# Side-chain changes in a minibinder against a peptidase M15A domain protein

The target was a peptidase M15A C-terminal domain-containing protein, possibly just one domain of it. Its site combined strands, helices and loops, with many polar and charged side chains among a few hydrophobic ones.

Target sequence: MTKNFSYFEMIKSSTADRMGVSNEPTTEHVINLVNLCNFILQPVREQFGPIRISSGYRSPALNAKIGGSKTSQHCNGEAADFESSRVSNPDLARWIAKNLEFDQLILEFYDGKNPNSGWVHCSYKKDGNNRKSTLTALKVKGKTQYKKGLLS

Starting minibinder, 63 residues: QLPLKLASPEGRRAFDKHGLPDERDAFSEKLRAAGGDPEAMQRSFEEFKAINPEVVRLVKKSL

Folding the sequences together gives this model.
């Protein structure tokens, strides 16, 4: 994909392996993954050092097997979930929001206390129709709520 | 209560302990698509549980 992000790293899935389900991207999905790496992941890696990809490409077949959303951008190779061992998830997300072009950026399951809680979800559309949408998934009174913006 | 517990930081840690990041993300996406409507969120959870009963059992035990 890029200097620091390989094809294997972006398509690896322990669930696909356990279920014996193909996680092979199409050519179009590979092109989307290359753009995601070039415009999101590689710049983040250069700014903050190593990041861990917890979920990258998810084939439509794998996604269906685990009951995922049919509209998931992971199924197009347009999204990744990641975190850093060196910076907090809120700081990671805020830097992306300030410095990069992106479609959707979500600070996932941040508890408002532990900077390592949750993860960052980011997507990129190569056609230039990036929304720059930001959301935070928070726990409010025992319920998960989605708030516009990147709350700290 | 169980859907909210699975969608929490504690639930996330439980998914991760069992090596289930794709399932964690799929569950998160399904709940997000429900848009905060309680009935839609419960329906999304029941659909996820019907497909992933062992995943839900394992994660619940870790909470």
């Amino acid at each position: 994909m890029t200097k620091n992000f390989s094809y294997f790293e972006m398509i690896k899935s322990s669930t696909a392996d356990r279920m014996g389900v193909s996680n092979e991207p199409t050519t179009e999905h590979v092109i989307n993954l290359v753009n995601l790496c070039n415009f999101i992941l590689q710049p983040v890696r250069e700014q903050f050092g190593p990041i861990r990809i917890s979920s990258g490409y998810r084939s439509p077949a794998l996604n269906a097997k685990i009951g995922g959303s049919k509209t998931s951008q992971h199924c197009n190779g347009e999204a990744a979930d990641f975190e850093s061992s060196r910076v907090s998830n809120p700081d990671l997300a805020r830097w992306i929001a300030k410095n990069l072009e992106f479609d959707q950026l979500i600070l996932e399951f941040y508890d408002g206390k532990n900077p390592n809680s949750g993860w960052v979800h980011c997507s990129y559309k190569k056609d230039g129709n990036n929304r720059k949408s930001t959301l935070t998934a928070l726990k409010v009174k025992g319920k998960t709520q989605y708030k516009k913006g990147l709350l700290s | 209560q169980l859907p909210l517990k699975l969608a929490s930081p504690e639930g996330r840690r439980a998914f991760d302990k069992h090596g289930l990041p794709d399932e964690r993300d799929a569950f998160s996406e399904k709940l997000r698509a429900a848009g905060g409507d309680p009935e839609a969120m419960q329906r999304s959870f029941e659909e996820f549980k019907a497909i992933n009963p062992e995943v839900v059992r394992l994660v619940k035990k870790s909470l």

The binder's third helix made most of the contacts, meeting target residues that included R18, R58, I66 and W119. Each variant was built on the running best, initially this starting design. None was made or tested, so structures and outcomes alike were computed rather than measured.

## L20F

L20F enlarged a binder loop leucine that only grazed target R18. The mutation was expected to leave binding as it was, and was not kept. The phenylalanine rested against R18, but binder P21 lost contact with target S54, so the two changes may have cancelled.

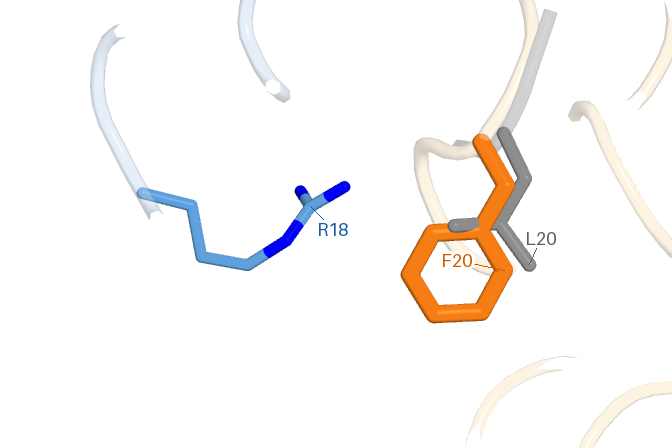
L20F beside target R18, with the old side chain gray, the new one orange and the target's residues blue. Dashes in these pictures mark polar contacts in a single prediction; a bond that most other predictions lack is treated as absent in the text.

## D25S

Binder D25, in helix 3, formed a salt bridge with target R58 and touched H74, close to the target's D81. With serine in its place, recognition was predicted to improve, and D25S became the running best. The hydroxyl hydrogen-bonded to all three target residues. Removing a negative charge beside D81 probably mattered more than losing the salt bridge.

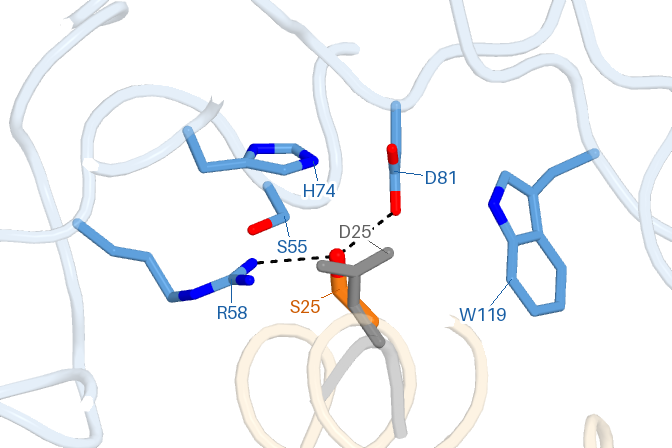
D25S among target S55, R58, H74, D81 and W119.

## E10P/S25D/K30R

In the binder, E10 of helix 2 paired with target K139, S25 bonded to target R58, H74 and D81, and K30 of helix 3 brushed target G67. The prediction placed E10P/S25D/K30R below the running best, and it was dropped.

P10 held no steady contact, while R30 hydrogen-bonded to the G67 backbone. D25 recovered its R58 salt bridge but again sat near D81. That repulsion plausibly contributed, though its cost could not be separated from that of the lost K139 pair.

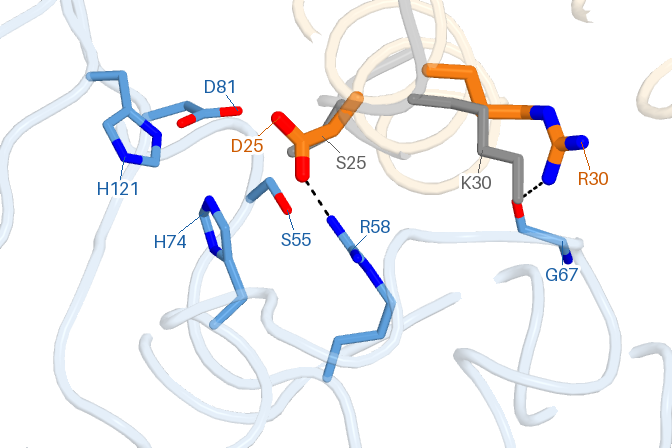
S25D and K30R with target R58, G67, H74 and D81.

## L4T/R32W

Binder L4, in helix 1, leaned on target K143, and R32, in helix 3, lay against target I106, L135 and Y146 while pairing with E108. After L4T/R32W, the modelled binder likely bound as before, so neither mutation was retained. Threonine still touched K143. Tryptophan kept the hydrophobic contacts and added target Q104, perhaps making up for the missing salt bridge.

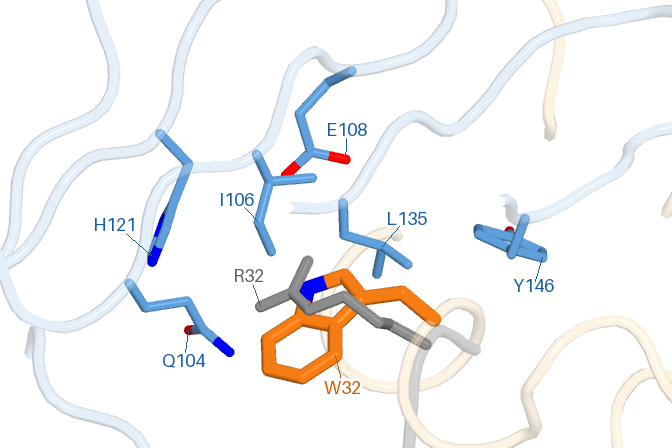
R32W with target Q104, I106, E108, L135 and Y146.

## R24F

Binder R24, in helix 3, hydrogen-bonded to target S54 and lay against W119. R24F was expected to improve binding and was carried forward. Phenylalanine gave up the hydrogen bond but stayed on W119, and binder D16 gained a salt bridge to target R52. An aromatic ring probably suited the tryptophan surface better than a flexible, charged chain did in this setting.

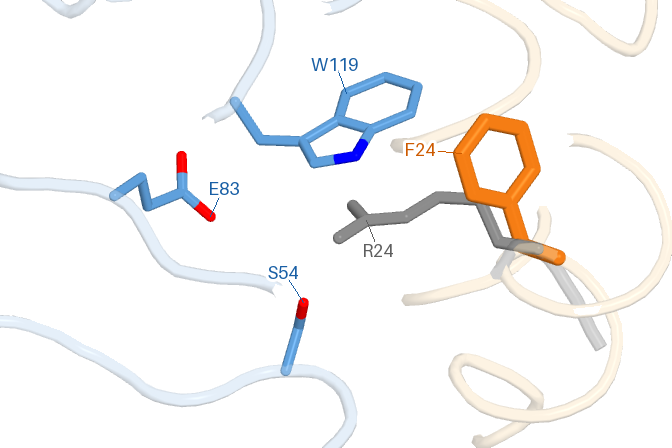
R24F near target S54, E83 and W119.

## D22H

Binder D22, early in helix 3, hydrogen-bonded to target S13 and S55 and touched R58. With histidine there, recognition was predicted to deteriorate sharply, and aspartate stayed.

Histidine kept the same partners, so the contacts did not explain so large a loss. Possibly this polar spot needed a compact side chain with a negative charge near R58.

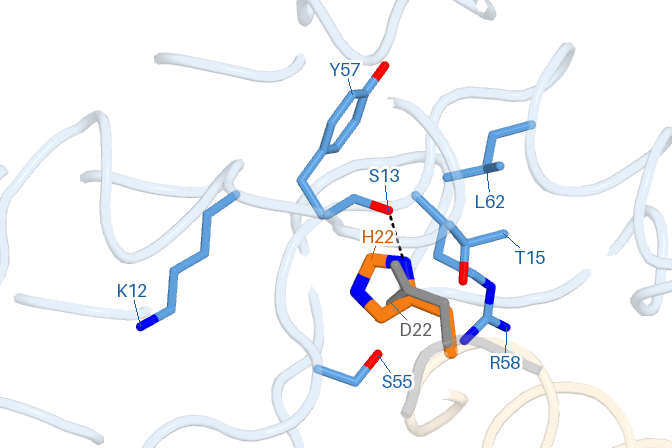
D22H among target S13, T15, S55 and R58.

## A33E

Binder A33, late in helix 3, had no lasting contact with the target. The calculation put A33E above the running best, which it replaced. Glutamate reached target S69 with a hydrogen bond, although binder R32 slipped off target L135. The longer side chain presumably helped by engaging a loop that alanine could not reach.

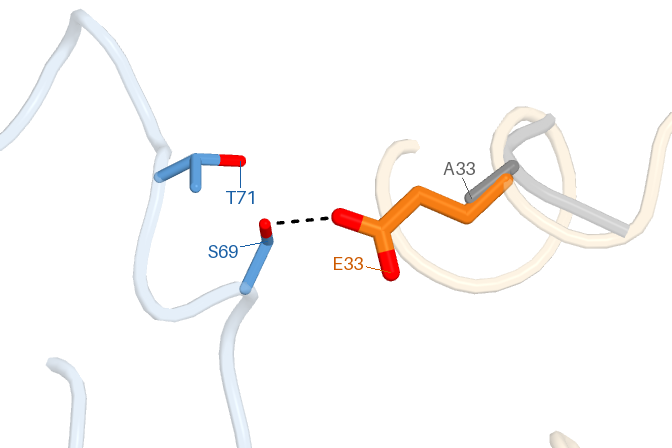
A33E beside target S69 and T71.

## P3Y/P38E

Neither binder proline, P3 in helix 1 or P38 in helix 4, touched the target consistently. After P3Y/P38E, the binder was predicted to bind more tightly, and both mutations were kept.

Y3 remained without a steady partner, whereas E38 formed a salt bridge with target K143, and binder M41 settled against target Y146. The contacts pointed toward position 38, but the paired change left the credit unassigned.

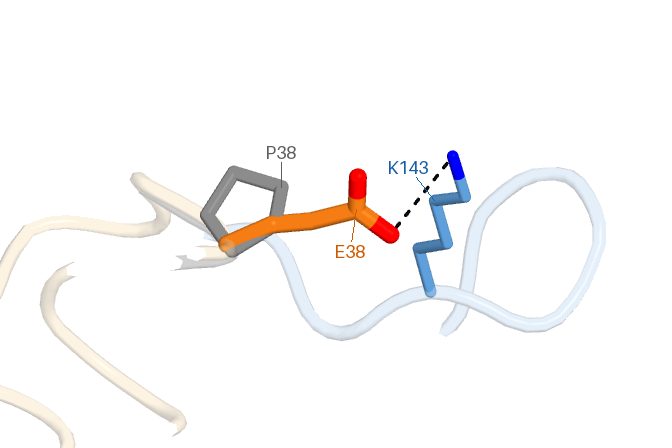
P38E beside target K143.

## F24R

F24R returned arginine to the binder position where phenylalanine lay on target W119. It was expected to weaken binding, and F24 remained. Arginine regained the hydrogen bond to target S54 and still touched W119, but the bridge from binder D16 to target R52 disappeared. This mirrored the earlier exchange and suggested that the hydrogen bond did not repay the loss of the ring.

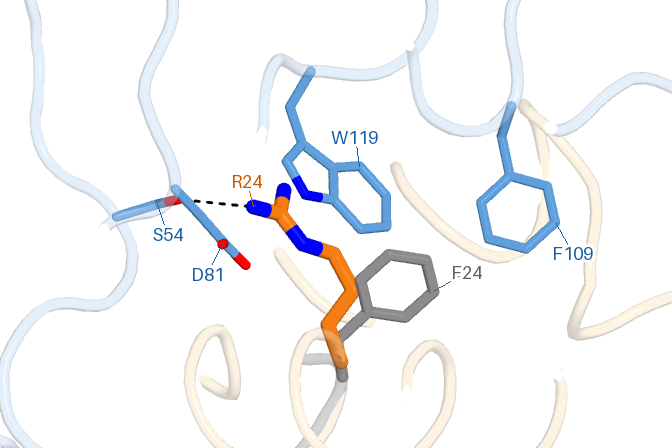
F24R with target S54, D81, F109 and W119.

## R12A/F24R

Binder R12, in helix 2, paired with target E83, bonded to the G118 backbone and sat near the like-charged R52. Both it and binder F24 touched target W119. With R12A/F24R, recognition was predicted to continue about unaltered, and the running best stood.

A12 retained only the W119 contact, while R24 touched W119 and bonded to target S54. Since F24R alone had been unfavorable, removing R12 apparently offset it, perhaps by easing the crowding of positive charges around W119 and R52.

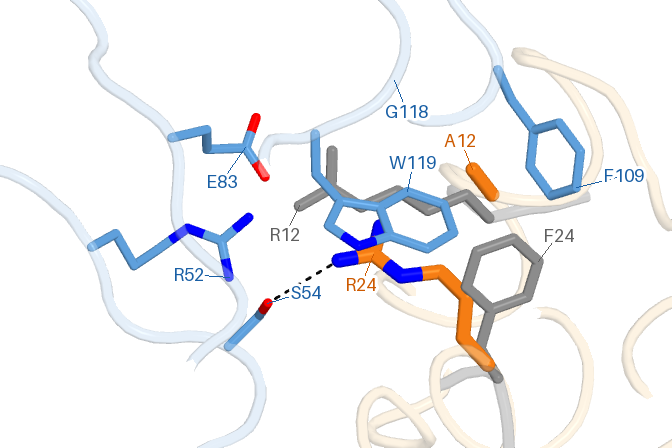
R12A/F24R with target R52, S54, E83, G118 and W119.

## F24V/I51V

Valine replaced both binder F24, which rested on target W119, and I51 in helix 4, which met target I66 and G67. Modelling placed F24V/I51V below the running best, and it was set aside. Both valines kept those partners, but binder D16 lost its bridge to target R52. Smaller side chains probably buried less surface, though either mutation could have been responsible.

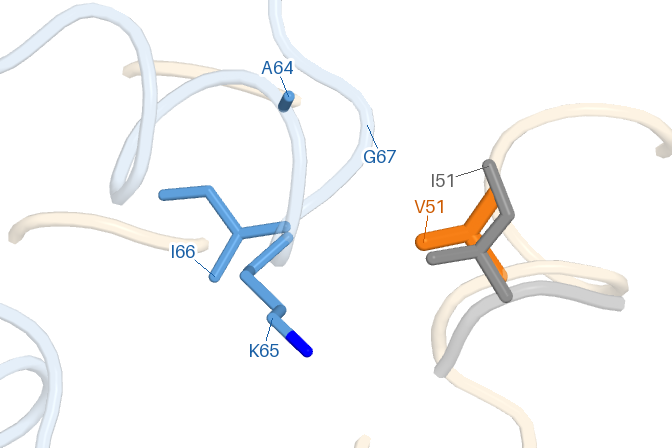
I51V beside target A64, K65, I66 and G67.

## A7D/L20Y/F24Y

Binder A7, in a loop, touched target F109 and made a backbone hydrogen bond to K139. Binder L20 skimmed target T15 and R18, and F24 lay on target W119. After A7D/L20Y/F24Y, the modelled binder likely bound more tightly, and it became the running best.

D7 and Y24 both hydrogen-bonded to target Y110, Y24 stayed on W119, and Y20 lay against R18. Tyrosine could offer a ring and a polar tip together, and the new bonds may have outweighed placing D7 near the acidic target E108. No single mutation could be credited.

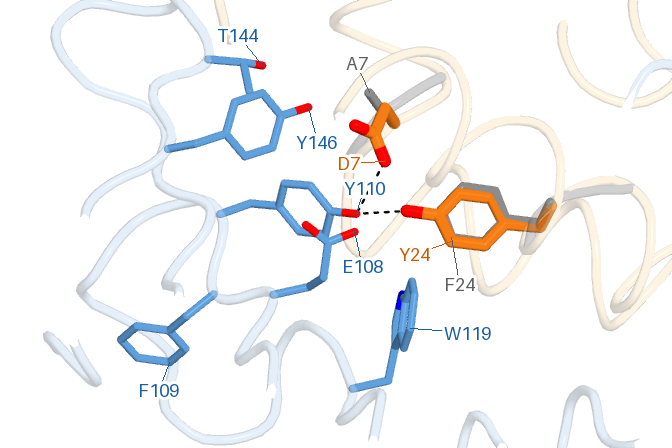
A7D and F24Y with target E108, F109, Y110 and W119.

## S8D/Y24R

Binder loop residue S8 lightly touched target Y110, while Y24 bonded to it and rested on target W119. S8D/Y24R was expected to weaken binding and was not adopted.

D8 only grazed target K139. R24 kept W119, bonded to target S54 and formed a salt bridge with D81, but lost Y110. The result fitted a preference for an aromatic residue at 24 while binder R12 was present, although S8D may have shared the cost.

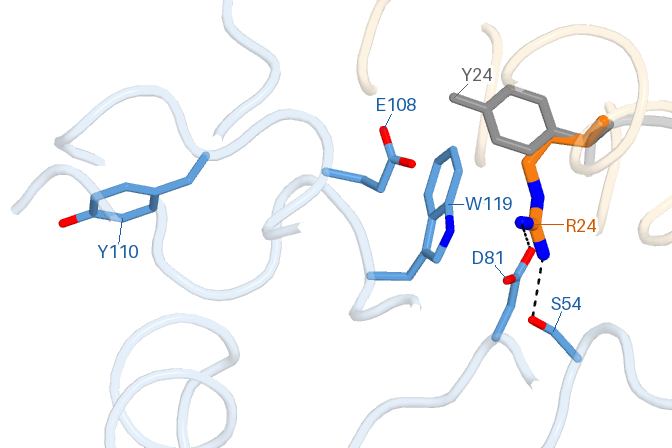
Y24R with target S54, D81, Y110 and W119.

## D16Q/E38Q

These mutations neutralized two binder acids: D16 in helix 2, paired with target R52, and E38, paired with target K143. With both glutamines, recognition was predicted to stay much the same, and the acids were retained. Q16 merely brushed target R52, S54 and E83, while Q38 hydrogen-bonded to K143. Neither salt bridge seemed essential, perhaps because water competes well for such charges.

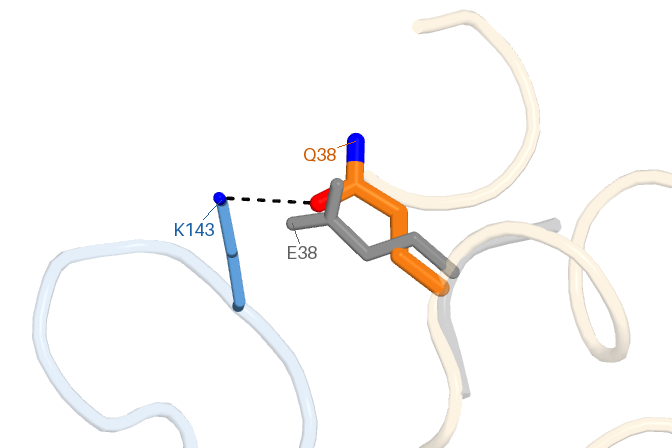
E38Q beside target K143.

## S28R

Binder S28, in the middle of helix 3, sat against target W119. The prediction ranked S28R below the running best, so serine stayed. Arginine added a salt bridge to target E108 and a contact with F109, but binder P9 lost target Y110 and binder R32 lost target L135. The larger side chain may have disturbed the packing around it.

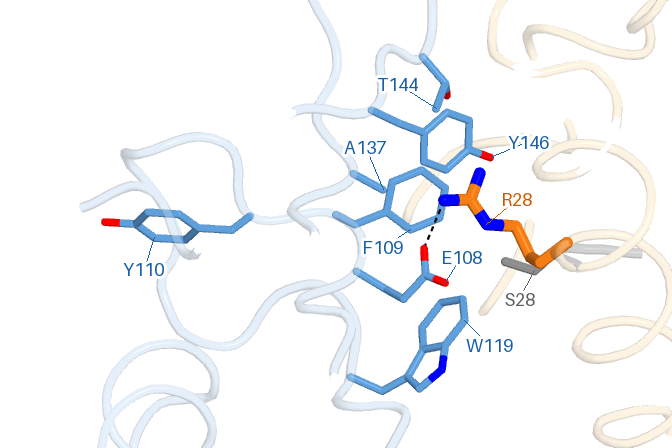
S28R among target E108, F109, Y110 and W119.

## D7H

Binder D7 hydrogen-bonded to target Y110, made a backbone bond to K139 and lay near the like-charged E108. After D7H, computed binding was about as before, and D7 was kept. Histidine preserved the backbone bond and touched target F109. Relief from the repulsion may have balanced the lost Y110 bond.

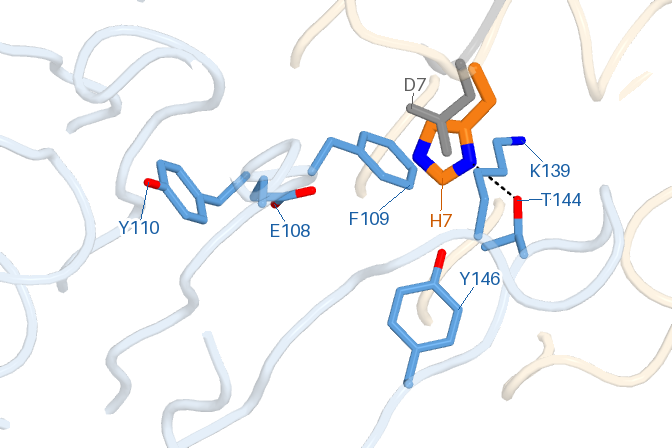
D7H with target E108, F109, Y110 and K139.

## R12L/P21M

Binder R12 still engaged target E83, G118 and W119 near R52, and P21, at the start of helix 3, touched target S54. R12L/P21M was expected to leave binding essentially unchanged and was not taken up. Leucine nestled against target Y110, G118 and W119, and methionine stayed on S54. Hydrophobic contact at 12 seemed able to stand in for arginine's mixture of attraction and repulsion.

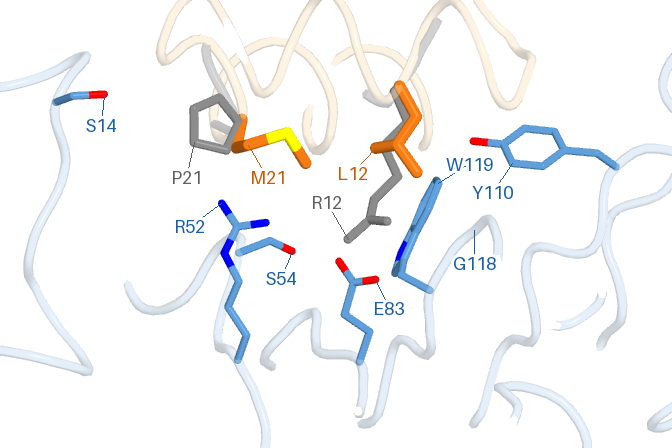
R12L/P21M with target R52, S54, E83, Y110, G118 and W119.

## The best design and what the target wanted

The best design came from the A7D/L20Y/F24Y variant and carried P3Y/A7D/L20Y/R24Y/D25S/A33E/P38E relative to the start. It was predicted to bind far better than the starting design, with a confidently modelled interface.

Final sequence: QLYLKLDSPEGRRAFDKHGYPDEYSAFSEKLREAGGDEEAMQRSFEEFKAINPEVVRLVKKSL

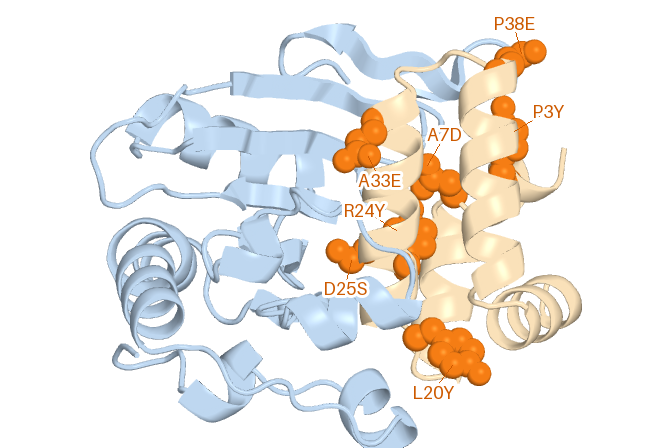
The final complex, with the target pale blue, the binder pale orange and side chains that differ from the start as orange spheres.

Binder helix 3 carried the interface. There the predictions favored aspartate at 22, by target S13, S55 and R58, and a small, neutral hydrogen-bonding residue at 25, by target D81. They favored an aromatic ring at 24 and a small residue at 28, both against target W119, and glutamate at 33 to reach target S69. Binder E23 and E29 paired with target R18 and R58, respectively, but were never varied.

Elsewhere the predictions were more permissive. Binder position 38 met target K143 with either glutamate or glutamine, and positions 7, 12, 16, 20 and 32 accepted alternatives, several only as part of paired changes.

The predictions argued most strongly against histidine at 22, and also against aspartate at 25, arginine at 28, arginine at 24 alongside binder R12, and shrinking 24 and 51 together. They favored side chains whose size and charge suited their surroundings, even at the price of a salt bridge.